Antibody variants against an arginine-rich site on holo-[acyl-carrier-protein] synthase

A surface crowded with arginines poses a double problem, because each of these side chains offers both a positive charge and a long stem to pack against. This site on holo-[acyl-carrier-protein] synthase from Anaeromyxobacter dehalogenans mixed them with glutamates and hydrophobic groups, so a binder had to accommodate several kinds of chemistry at once. Every structure and binding outcome described here was computed rather than measured.

Target sequence: MILGLGLDVVEVARIQRILAGPPARAERFLARVFAPAERAYCDARQDRATRYAARFAAKEAAVKALGTPEGVRWLDLVVERGTGAPSLALDGVAADAARRMGVARVHLTLTHDGGVAVAAVILEGAGP

Starting antibody Fv: VH: QVQLQESGPGLVKPSETLSLTCTVSGFDISRSELHWVRQAPGKGLEWLGVIFSGGDTDYNTPFTSRLTISVDTSKNQFSLKLSSVTAADTAVYYCAWEMIGQLLHWGQGTLVTVSS VL: EIVLTQSPDFQSVTPKEKVTITCRASQSVGSYLHWYQQKPDQSPKLLIKHANSLHSGIPSRFSGSGSGTDFTLTINSLEAEDAATYYCQQSDGDPLTFGQGTKLEIK

The prefixes H: and L: mark the binder's heavy and light chains, and target residues have no prefix. Numbering is sequential along each chain.

1. The first mutant combined H:M99F and L:Y32N. H:M99, in CDR-H3, had rested against E70 and G71, while L:Y32, in CDR-L1, had packed against and hydrogen-bonded to R14 and E60. The pair was predicted to be very harmful, and the starting design was kept. No reliable binding pose emerged, and the effects of the two replacements could not be separated.

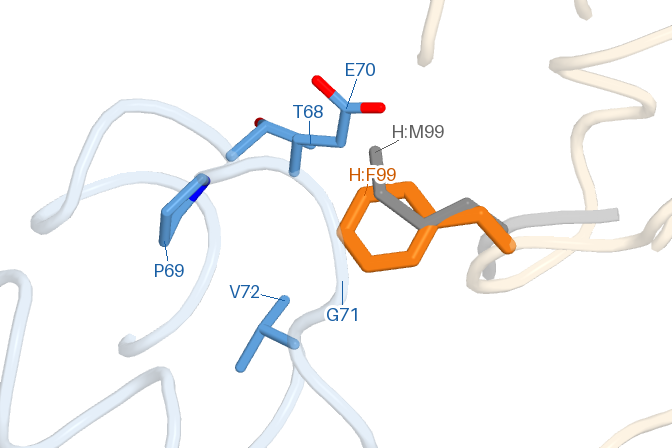
H:M99F beside target residues T68 to V72, with the old side chain in gray, the new one in orange and the target's residues in blue. The close-ups each come from a single predicted structure, whose polar contacts are dashed; the description keeps to bonds found in a majority of the models.

2. H:S30T added a methyl group to a CDR-H1 serine that had only grazed R73. It was predicted to be neutral and was not retained. The threonine made no lasting contact, suggesting a peripheral position, and contacts that appeared elsewhere brought no net benefit.

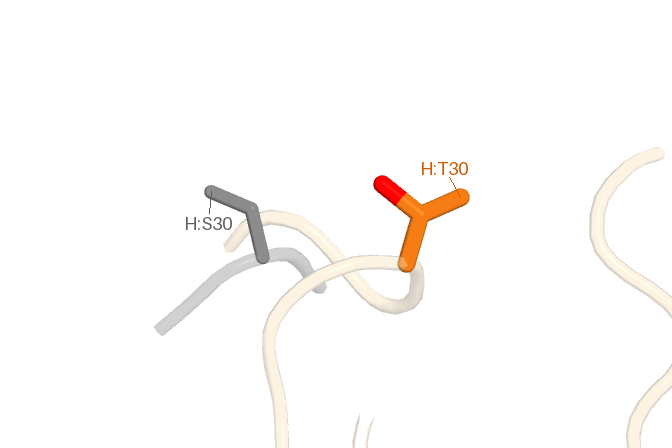
H:S30T, with the old binder laid onto the new pose and no target residue near enough to be drawn.

3. H:E98R reversed the charge of a CDR-H3 residue that had lightly touched R32. A large predicted loss followed. The antibody could no longer be placed with confidence, plausibly because the new arginine was repelled by R32.

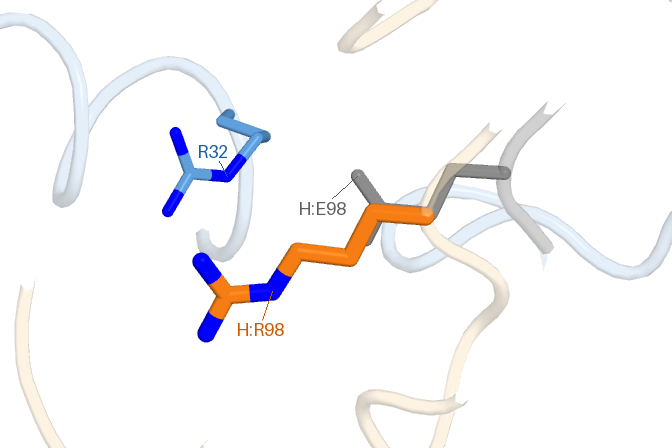
H:E98R with target residue R32.

4. H:I100L moved the branch point of a CDR-H3 side chain that had lain against V72, R73 and W74. This replacement was predicted to improve binding, and the mutant became the best design so far. Leucine kept those neighbors and also reached V63, while H:D58 gained a salt bridge to R25. Branching farther from the backbone probably suited this largely hydrophobic patch.

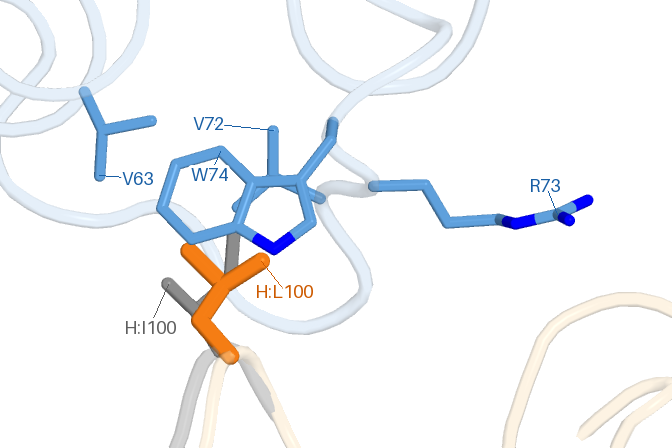
H:I100L among target residues V63, V72, R73 and W74.

5. H:L100V shortened the leucine on that patch, and H:H105F replaced a CDR-H3 histidine that had hydrogen-bonded to E70. Together they were predicted to be strongly deleterious relative to the best design so far. No dependable pose was found. Valine may have had too little reach, and phenylalanine could not supply the hydrogen bond, but neither was tested alone.

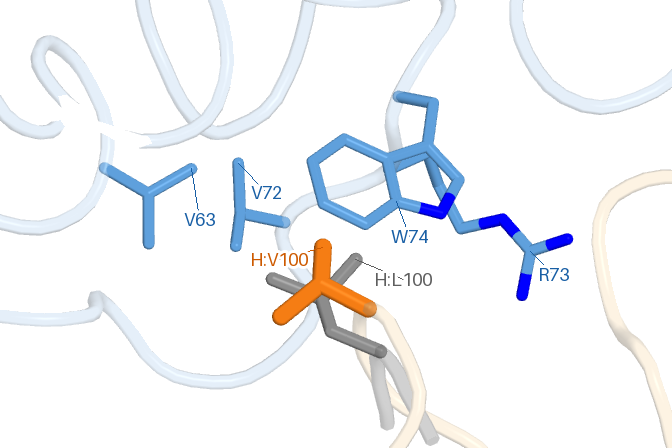
H:L100V with target residues V63, V72, R73 and W74.

6. L:K49Q removed the charge from a framework residue that had leaned on T68. The result was a predicted gain, carried forward alongside H:I100L. Glutamine only brushed T68, so the contacts did not explain the improvement. Shedding a positive charge near an arginine-rich surface may have helped.

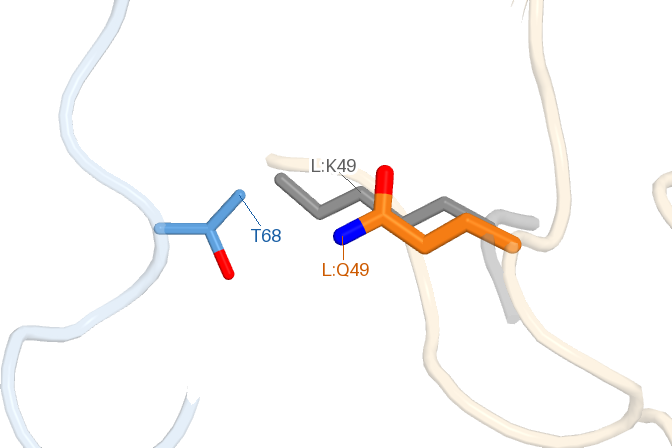
L:K49Q beside target residue T68.

7. L:S28M put a longer, nonpolar side chain in CDR-L1, where serine had skimmed E11 and R17. It was predicted to be harmless but offered no advantage and was set aside. Methionine touched the same residues just as lightly, as might be expected at the rim of an interface.

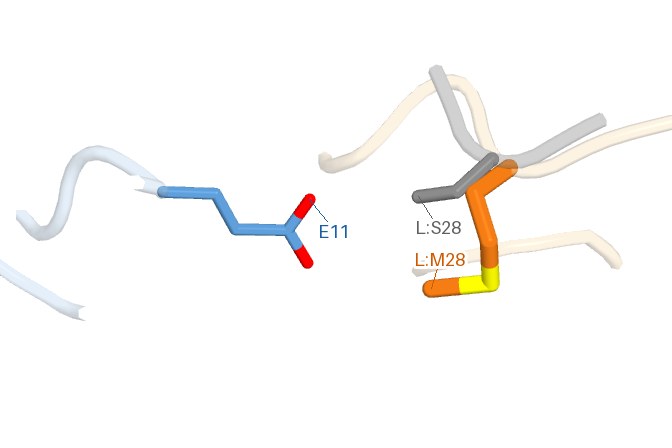
L:S28M near target residue E11.

8. L:Y32A removed a ring that, in the best design so far, had contacted R14, F56 and E60, along with a hydrogen bond to E60. Predicted binding was essentially unchanged, and tyrosine stayed. Alanine scarcely reached R14, but the backbone of L:S28 gained a hydrogen bond to R17, and L:Q49 packed against and hydrogen-bonded to T68. These contacts may have compensated for the missing ring.

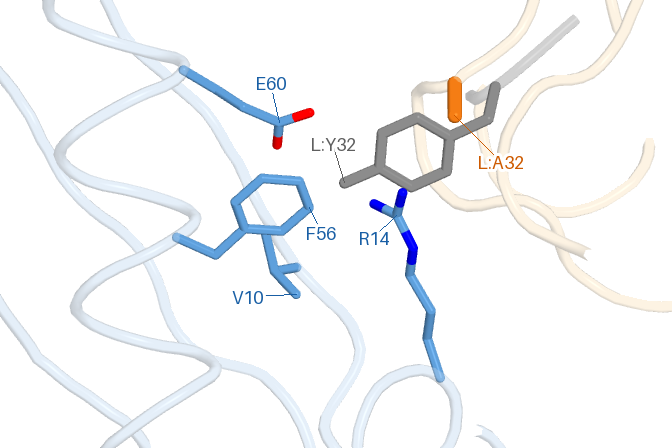
L:Y32A with target residues V10, R14, F56 and E60.

9. L:Y32F took only the hydroxyl from the same tyrosine, the hydrogen-bond partner of E60. This was predicted to impair binding. The ring still lay against R14, F56 and E60, but the hydrogen bond was gone. Since alanine had been tolerated, the likely cost lay in covering a carboxylate without giving it a polar partner, whereas a small side chain could leave it open to water.

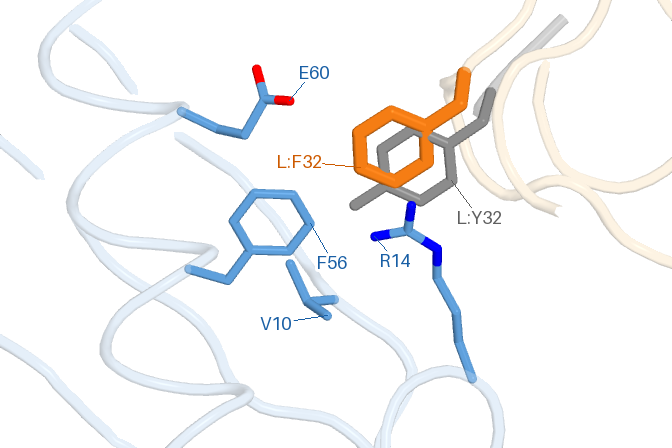
L:Y32F with target residues V10, R14, F56 and E60.

10. H:D58S in CDR-H2 came together with H:Q102Y in CDR-H3. The aspartate had formed salt bridges with R25 and R28, while the glutamine had made no persistent contact. The combination was predicted to be beneficial, and both replacements joined the best design so far. H:S58 only grazed R28, as H:Y102 did T68. Elsewhere, H:D56 formed a salt bridge with R28, H:F27 met G71, and H:M99 met T68. The gain may have come from this wider adjustment, and neither replacement could be credited alone.

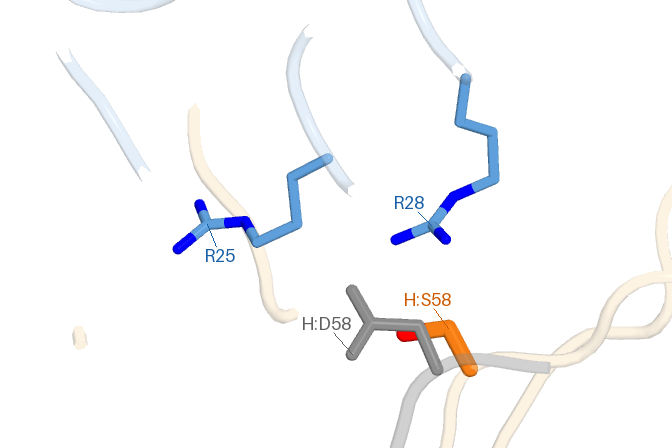
H:D58S with target residues R25 and R28.

11. L:D92N exchanged an acid for its amide in CDR-L3, where aspartate had packed against R14 and formed salt bridges with R14 and R17. The mutant showed a predicted loss. Asparagine still touched R14 and hydrogen-bonded to it, but both salt bridges disappeared. With shape nearly conserved, the missing charge was the probable cause.

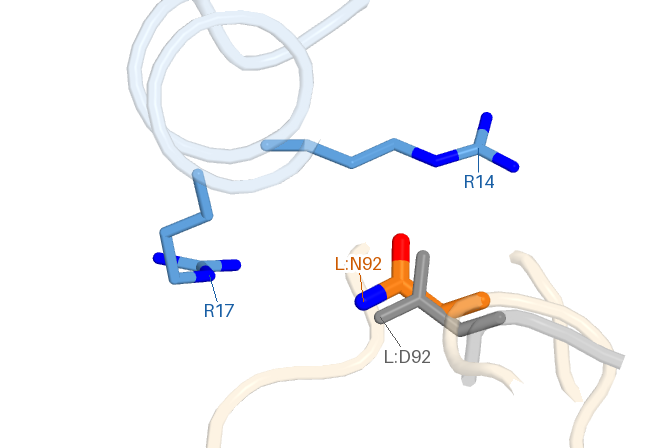
L:D92N with target residues R14 and R17.

12. H:F52R was paired with H:L100I. The CDR-H2 phenylalanine had rested on R28 and R32, and the leucine on V63, V72 and W74. These replacements were predicted to impair binding severely, leaving no trustworthy pose. Isoleucine had supported a defined interface earlier, though less favorably than leucine, so suspicion fell mainly on placing an arginine against two target arginines.

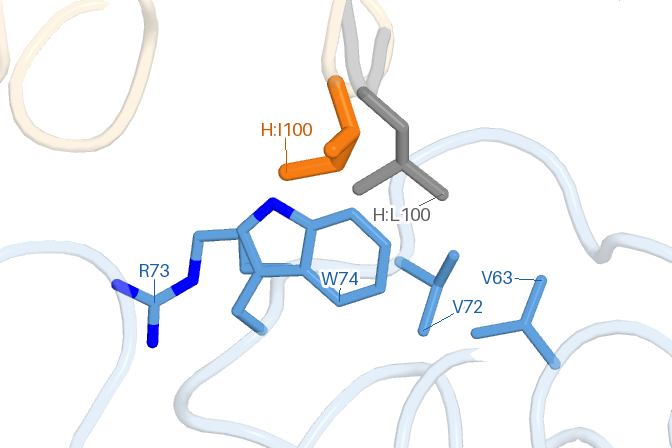
H:L100I with target residues V63, V72, R73 and W74, the mutant laid onto the earlier design's pose.

13. H:F27Q and H:F52D made two aromatic positions polar. H:F27, in CDR-H1, had contacted G71, and H:F52 had covered R28 and R32. The predicted loss was large. Neither new residue held a steady contact, and the salt bridges from H:D56 to R28 and L:D92 to R17 vanished, as did the packing of H:H105 on E70. An acid near the arginines apparently could not make up for the lost aromatic packing, although each replacement's share was unresolved.

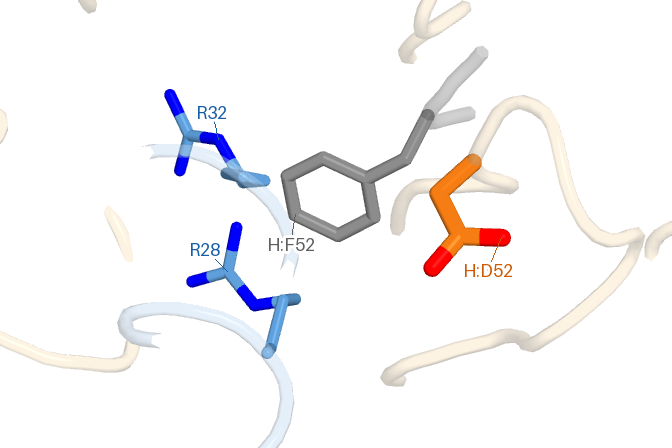
H:F52D with target residues R28 and R32.

14. H:E33Q neutralized a CDR-H1 glutamate that had lain against R32 and formed a salt bridge with it. The replacement was predicted to be highly deleterious, and the complex could not be modelled reliably. Because glutamine is nearly the same size, the result pointed to a need for negative charge beside R32.

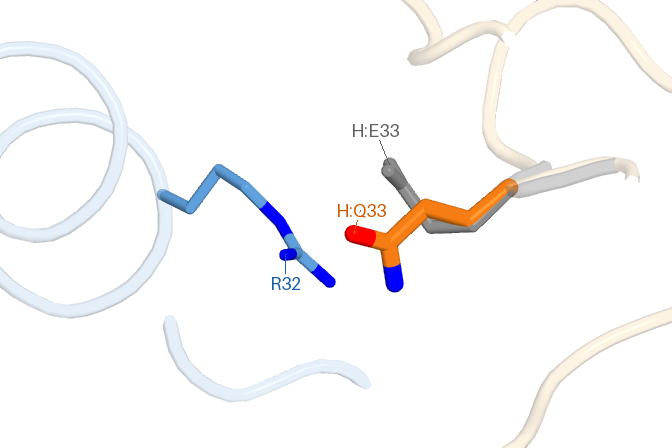
H:E33Q with target residue R32, the mutant laid onto the earlier design's pose.

The best design overall was mutant 10, which carried H:D58S, H:I100L, H:Q102Y and L:K49Q. It represented a large predicted gain over the start, with a confidently modelled interface.

Final design: VH: QVQLQESGPGLVKPSETLSLTCTVSGFDISRSELHWVRQAPGKGLEWLGVIFSGGDTSYNTPFTSRLTISVDTSKNQFSLKLSSVTAADTAVYYCAWEMLGYLLHWGQGTLVTVSS VL: EIVLTQSPDFQSVTPKEKVTITCRASQSVGSYLHWYQQKPDQSPKLLIQHANSLHSGIPSRFSGSGSGTDFTLTINSLEAEDAATYYCQQSDGDPLTFGQGTKLEIK

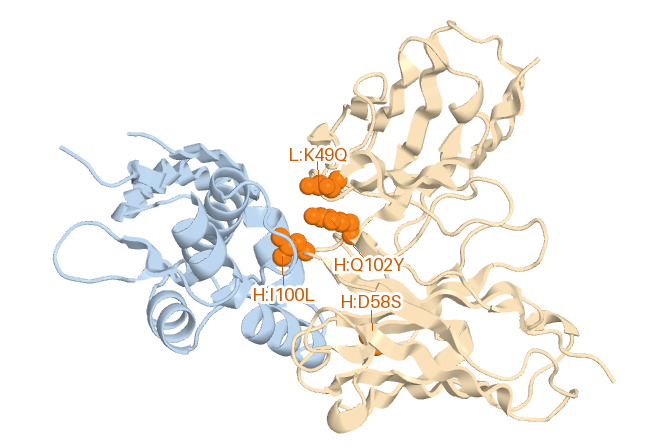
The whole final complex, with the target in pale blue, the binder in pale orange and the side chains that differ from the start as orange spheres.

For this target, the predictions favored well-placed acids: H:E33 and H:E98 at R32, and L:D92 at R14 and R17. H:D56 and L:D94 paired with R28 in the final model, whereas the acid at H:58 was dispensable, at least alongside H:Q102Y. They also favored leucine at H:100 against V63, V72 and W74, and glutamine over lysine at L:49. Evidence from paired replacements suggested keeping an aromatic ring at H:52 and a hydrogen-bond donor at H:105. At L:32, either tyrosine or alanine served. The things to avoid were positive charge facing R32, amides in place of H:E33 or L:D92, and a ring against E60 with no hydroxyl to offer it.